Edits to a minibinder against bacterial ribosomal protein uS17

The target is uS17, an RNA-binding protein of the bacterial small ribosomal subunit.

Target sequence: MAEEASNSTRNKRKDLTGVVTSRSGDKSVKVTFFYKIAHPAYRKEVKRKTVVHVHDEKNECGVGDKVEIMETRPLSKLKRWRIVRILEKAPTVGV

The 91-residue binder starts as: GNDDDEPALELEFMVPKRILREVILAVKRRLMRNRKLIKSVFIPAWPNKKDPNYYDISVQVTFQPGISEKEMYEVYDLVMRVAKEEIKLHQ

Modelled complex:
Amino acid sequence: MAEEASNSTRNKRKDLTGVVTSRSGDKSVKVTFFYKIAHPAYRKEVKRKTVVHVHDEKNECGVGDKVEIMETRPLSKLKRWRIVRILEKAPTVGV
Amino acid sequence: GNDDDEPALELEFMVPKRILREVILAVKRRLMRNRKLIKSVFIPAWPNKKDPNYYDISVQVTFQPGISEKEMYEVYDLVMRVAKEEIKLHQ
Repeated sequence: MAEEASNSTRNKRKDLTGVVTSRSGDKSVKVTFFYKIAHPAYRKEVKRKTVVHVHDEKNECGVGDKVEIMETRPLSKLKRWRIVRILEKAPTVGV
Repeated sequence: GNDDDEPALELEFMVPKRILREVILAVKRRLMRNRKLIKSVFIPAWPNKKDPNYYDISVQVTFQPGISEKEMYEVYDLVMRVAKEEIKLHQ
């Protein structure tokens, strides 16, 4: 049982956490995620960022929301990802 | 893909809820003065999981094209200084 789960999940899809940085149309958002460059002597955190086009089937994401996304089959020329869940909603009173 | 990857700065700070808006606006304003090195600033915020009187902010800086490694570290120091000063000032 554990062996099957390990084999079936290791090499399929990426699950990433990112922040919604804009809505780009009906059921479409842009999500930005950051990752560290592997560098053993690195003391100050300078990262790389990637912006991806993400499908938001329910139109539920707002700018600033922290979301989990997953790679999926291409839904359009640019959309290769979909929203899995909203982890944190951006506050409406803050910014 | 790789064409969309670019160097960036992302630093997190804990901010009391009562001063959240003021700190975000001031930090963004001060950082955007540096148009030579900074292309854009985005500062999302979320309630702190441990203490609801605080928010975590993520100060996200997109650099101008052609920025050097030394210049990226200068921006790092700028963000640290500006964020800490504004949080202290607004207490």

The site spans target strands and adjoining loops. Initially, the binder's first strand pairs with target Lys47 and Lys49, its sheet covers target Val19, Thr21 and Phe34, and its second helix lies near target Tyr42. All structures and binding outcomes here come from computation, and none has been measured.

Round 1. With Glu10→Gln and Gln60→Trp, the binder is predicted to bind more tightly. Gln10 stays against target Phe34 and trades a salt bridge to target Lys47 for a hydrogen bond. Position 60, in the fourth strand, previously reached only Phe34; the indole also covers target Val19, Thr21 and Thr32. Burying this largely nonpolar patch plausibly helps, though neither edit is tested alone. Both are carried forward.

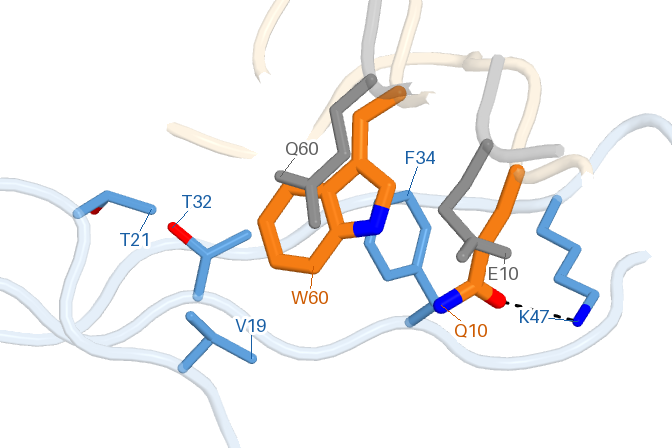
Gln60→Trp and Glu10→Gln beside target Val19, Thr21, Thr32, Phe34 and Lys47, with old side chains gray, new ones orange and target residues blue. Only one of the repeated predictions is pictured each time, with dashes for its possible hydrogen bonds; the text goes by what most predictions agree on, which may be fewer bonds.

Round 2. The computed effect of Pro7→Glu and Leu37→Tyr is favorable. Pro7 only grazed the target, whereas Glu7 lies against target Tyr42 and hydrogen-bonds to it. Binder Gln10 gains a backbone bond to target Glu45, so removing proline may ease strand pairing. Loop position 37 makes no lasting contact as either residue. Both edits are kept.

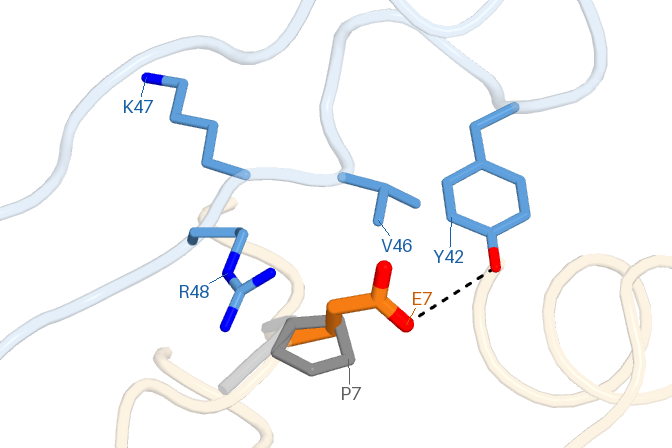
Pro7→Glu near target Tyr42, Val46, Lys47 and Arg48.

Round 3. For Ala8→Asn, Leu9→Thr, Phe42→Trp and Tyr73→Phe, the predicted verdict is strongly unfavorable. No reliable complex emerges, so the cause is unresolved. In the running best, Ala8 sits against target Phe34 and Lys49, Leu9 against Glu45 and Val46, Phe42 against Val19, Thr21 and Val63, and Tyr73 against Arg43. The edits are dropped.

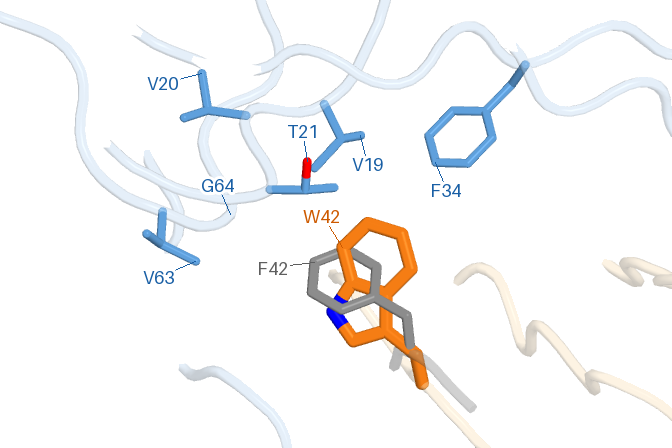
Phe42→Trp near target Val19, Thr21, Phe34 and Val63.

Round 4. Judged against the running best, Lys49→Arg and Tyr55→Phe leave predicted binding about the same. The binder's loop residue 49 loses its salt bridge to target Glu88, while Phe55 retains the tyrosine's contact with target Pro91. Neither that bridge nor the hydroxyl appears essential. The running best stands.

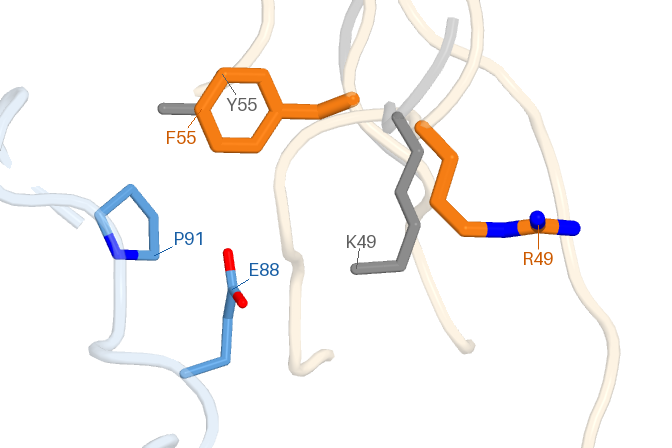
Tyr55→Phe and Lys49→Arg near target Glu88 and Pro91.

Round 5. With Glu6→His and Leu20→Phe, the binder is expected to bind far more loosely. His6 keeps the backbone pairing with target Lys49 but loses the side-chain contact and salt bridge, and binder Asp5 lets go of target Tyr35 and Lys49. Phe20, in the first helix, meets target Pro91, which leucine only brushed. A loosened N-terminal segment may outweigh that gain. Neither edit is kept.

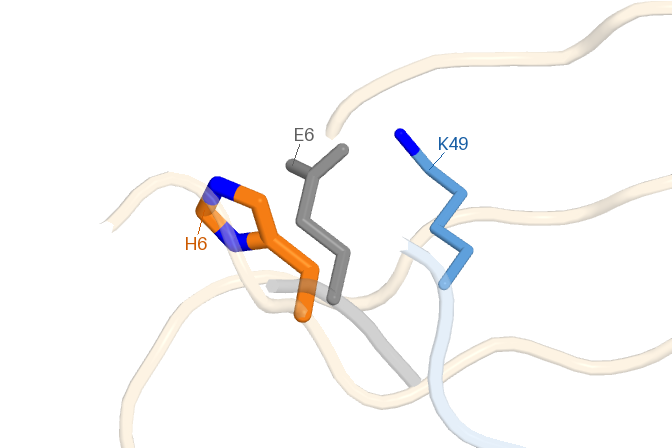
Glu6→His beside target Lys49.

Round 6. The modelled effect of Glu7→Ala and Gln10→Phe is highly unfavorable, and the binder has no dependable placement. Neither new side chain can supply the former hydrogen bonds, from Glu7 to target Tyr42 and from Gln10 to target Lys47, which may explain the decline. Both edits are discarded.

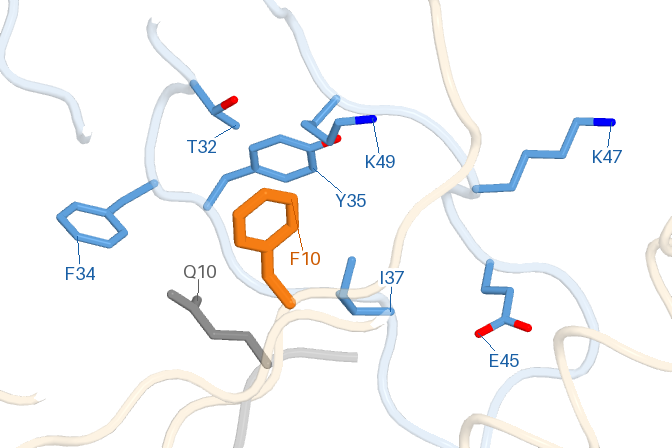
Gln10→Phe near target Phe34, Glu45 and Lys47.

Round 7. For Asp5→Glu, Glu7→Phe, Pro44→Ser and Pro47→Asn, the computed verdict is strongly unfavorable, with no trustworthy pose. Asp5 hydrogen-bonded to target Tyr35 and Thr50, an arrangement a longer side chain might upset, and Phe7 cannot reproduce the hydrogen bond to target Tyr42. The prolines had little target contact but may stiffen the binder. The set is dropped.

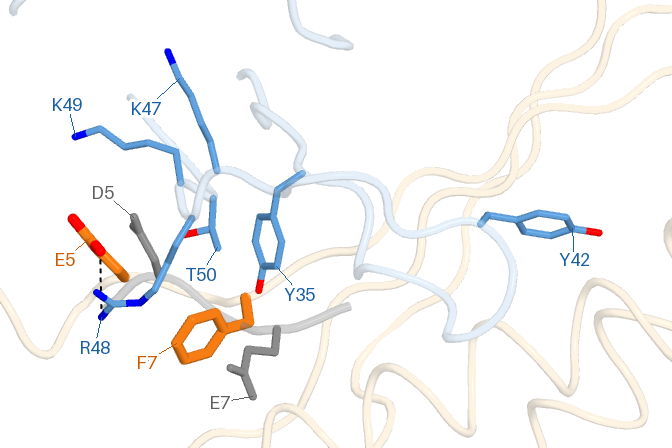
Asp5→Glu and Glu7→Phe near target Tyr35, Tyr42, Arg48 and Thr50.

Round 8. Against the running best, Leu11→Arg, Ala45→Leu, Pro47→Glu and Tyr55→Arg diminish predicted binding. Arg11 loses the leucine's contact with target Glu45, and binder Gln10 loses its backbone bond there. Leu45 gains contact with target Pro91 as Arg55 largely gives it up, while Glu47 stays peripheral. Fraying of the paired strand is one possible cause. None is retained.

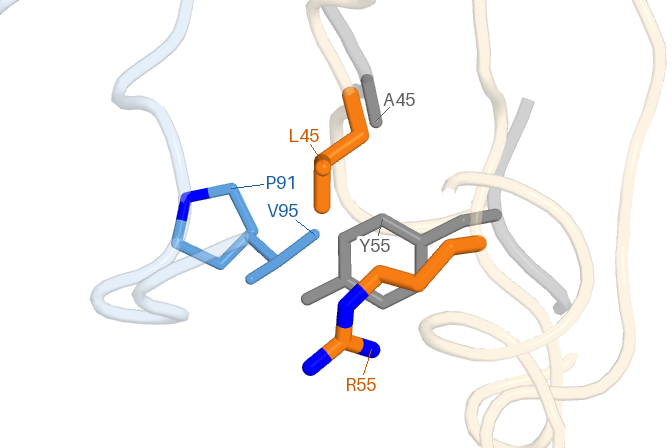
Ala45→Leu and Tyr55→Arg near target Pro91 and Val95.

Round 9. With Gln10→Lys and Ile24→Thr, the binder is predicted to bind much like the running best. Lys10 loses the hydrogen bonds to target Glu45 and Lys47 but lies against Phe34 and Lys47, so packing may compensate. Helix position 24 only skims the target's tail either way. The running best is unchanged.

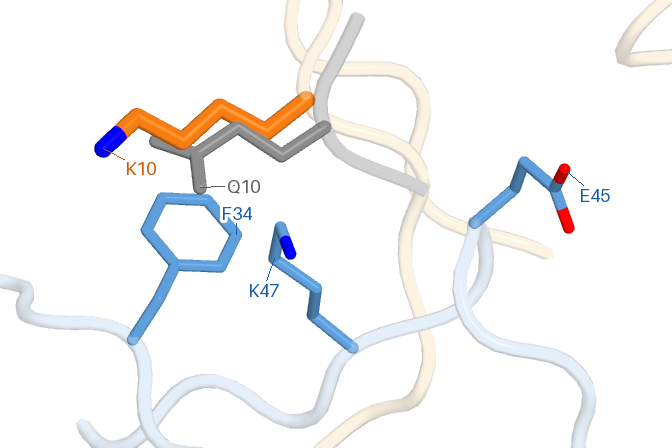
Gln10→Lys beside target Phe34, Glu45 and Lys47.

Round 10. The expected effect of Leu20→Val and Trp60→Val is very unfavorable, and no credible complex forms. Valine is too short to replace the indole across target Val19, Thr21, Thr32 and Phe34. That is the likelier cause, since Leu20 had little contact, although valine also suits helices poorly. Both edits are set aside.

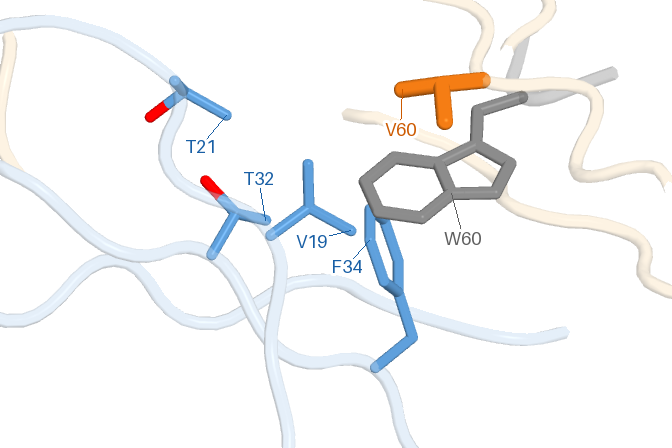
Trp60→Val near target Val19, Thr21, Thr32 and Phe34.

Round 11. For Ala8→Leu and Tyr55→Ala, the modelled verdict is strongly unfavorable, and the pose is uncertain. Leucine adds bulk where the binder's strand pairs with target Lys47, next to Phe34, while Ala55 removes the ring that rested on target Pro91. Either could be responsible, and neither is kept.

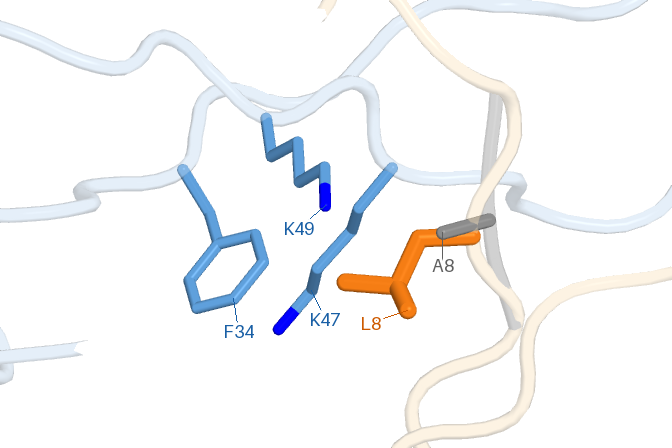
Ala8→Leu near target Phe34, Lys47 and Lys49.

Round 12. Compared with the running best, Ala8→Leu and Leu20→Phe greatly diminish predicted binding. Leu8 keeps the backbone pairing and adds packing against target Lys47, and Phe20 reaches target Pro91. However, binder Asp5 loses contacts with target Arg48, Lys49 and Thr50. Bulk at position 8 may displace it, but Phe20 also accompanied Asp5 losses in round 5. Both edits are dropped.

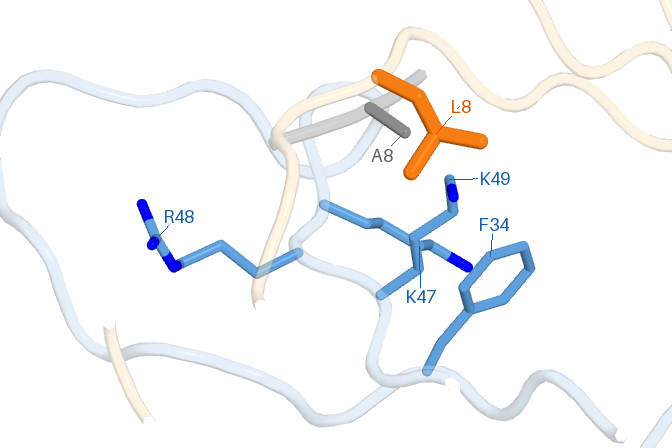
Ala8→Leu beside target Phe34, Lys47, Arg48 and Lys49.

Round 13. With Leu20→Trp and His90→Leu, the binder is predicted to bind more tightly. Trp20 rests on target Pro91, a natural partner for an aromatic ring, although binder Gln10 loses its backbone bond to target Glu45. Position 90, in the second helix, stays off the interface. Phe20 also reached Pro91 in weaker designs, so that contact alone does not explain the result. Both edits are carried forward.

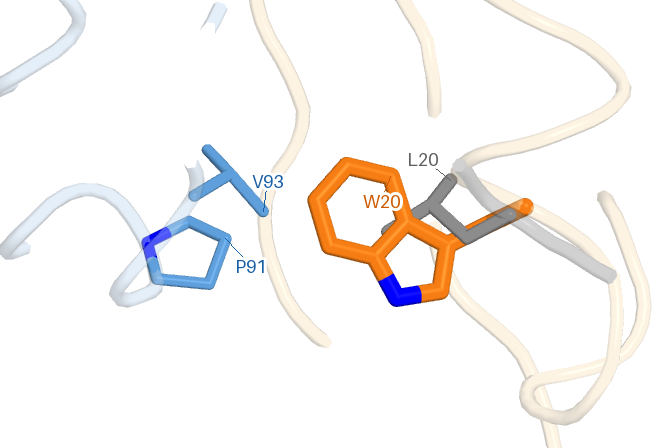
Leu20→Trp near target Pro91 and Val93.

Round 14. The computed effect of Leu9→Phe and Ala45→Tyr is strongly unfavorable. Phe9 loses the leucine's fit against target Glu45 and Val46, and binder Gln10 loses its hydrogen bond to target Lys47. Tyr45, in the third strand, reaches target Pro91 while binder Trp20 loses it, suggesting that the rings compete. Neither edit is retained.

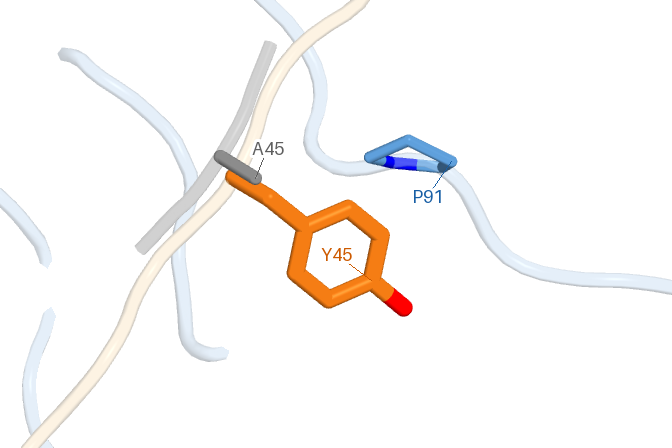
Ala45→Tyr beside target Pro91.

Round 15. For Met14→Lys, Ala45→Thr, Glu69→Ile and Ala83→Val, the predicted verdict is favorable. Ile69, in the second helix, lies against target Tyr42 as glutamate did, but offers the ring a nonpolar surface. Thr45 remains marginal, and positions 14 and 83 make no lasting target contact. Binder Gln10 regains its backbone bond to target Glu45. The contacts single out no edit, and all four are kept.

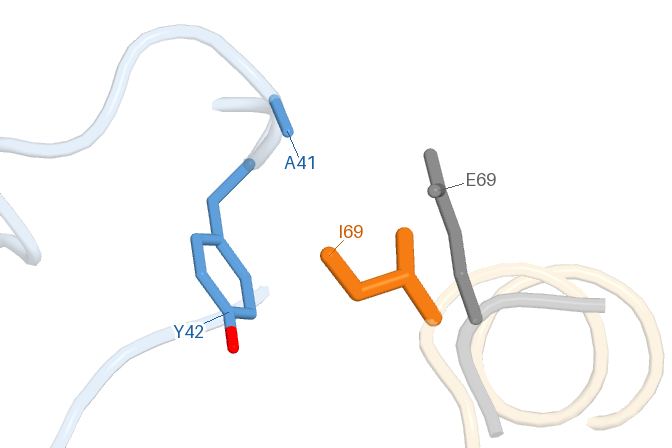
Glu69→Ile near target Ala41 and Tyr42.

Round 16. Judged against the running best, Gln10→Met and Trp46→Ile sharply diminish expected binding, leaving no reliable pose. Trp46 spanned target Val19, Lys66 and Glu88 and hydrogen-bonded to the Gly64 backbone. Isoleucine has neither that reach nor a side-chain donor. Met10 also forfeits a hydrogen bond, though round 9 tolerated such a loss. Both edits are discarded.

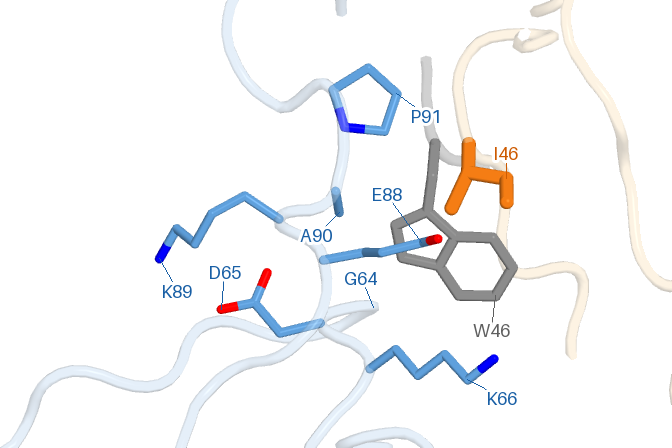
Trp46→Ile near target Gly64, Lys66 and Glu88.

Round 17. With Glu6→Ala and Ala8→Ser, the binder is modelled to bind far more loosely. Both positions keep their backbone bonds to target Lys49 and Lys47, but binder Asp5 loses packing against target Tyr35, Lys49 and Thr50. That shift, or the removal of an acid beside a basic strand, may account for the drop. Neither edit is kept.

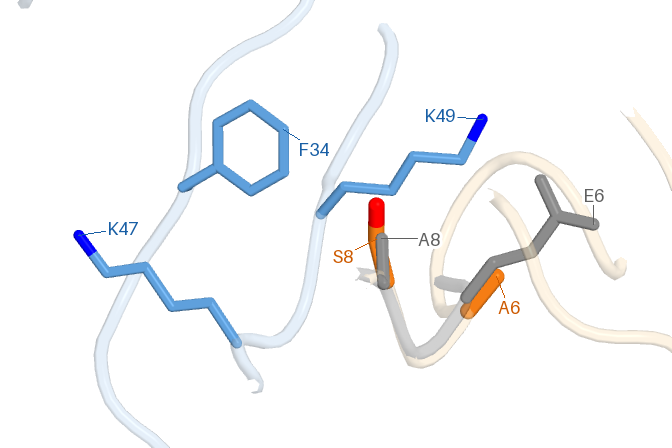
Ala8→Ser and Glu6→Ala near target Phe34, Lys47 and Lys49.

The overall best is the round 15 design, which includes the edits of rounds 1, 2 and 13. It is predicted to bind far better than the start, with a confidently modelled interface.

Final sequence: GNDDDEEALQLEFKVPKRIWREVILAVKRRLMRNRKYIKSVFIPTWPNKKDPNYYDISVWVTFQPGISIKEMYEVYDLVMRVVKEEIKLLQ

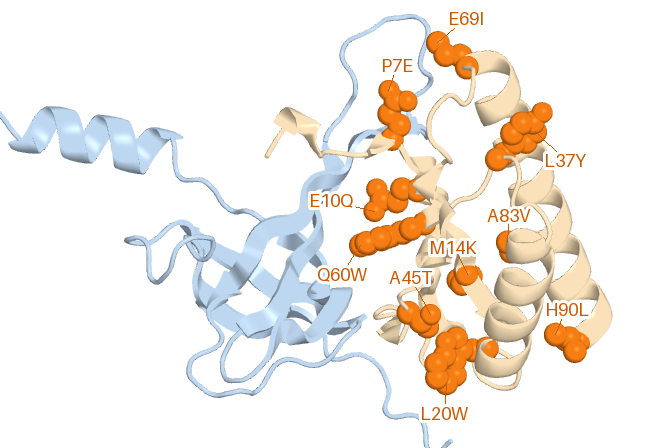
The final complex, with the target pale blue, the binder pale orange and side chains that differ from the start as orange spheres.

Because edits always come in groups, preferences at single positions are inferences. The predictions favor a binder strand paired with target Glu45 to Lys49, with Asp5 bonded to target Tyr35 and Thr50, glutamates at 6 and 7, a small Ala8, aliphatic Leu9 and Leu11, and glutamine or lysine at 10. They also favor broad aromatics: binder Trp60 and Phe42 over the target's Val19, Thr21 and Phe34 patch, Trp46 near target Gly64 and Lys66, and Trp20 with tyrosine or phenylalanine at 55 around target Pro91. Nonpolar Ile69 appears to suit target Tyr42. They disfavor shrinking binder Trp46 or Trp60, enlarging Ala8, placing bulky residues at 45, and changes that loosen Asp5, even when new contacts form elsewhere.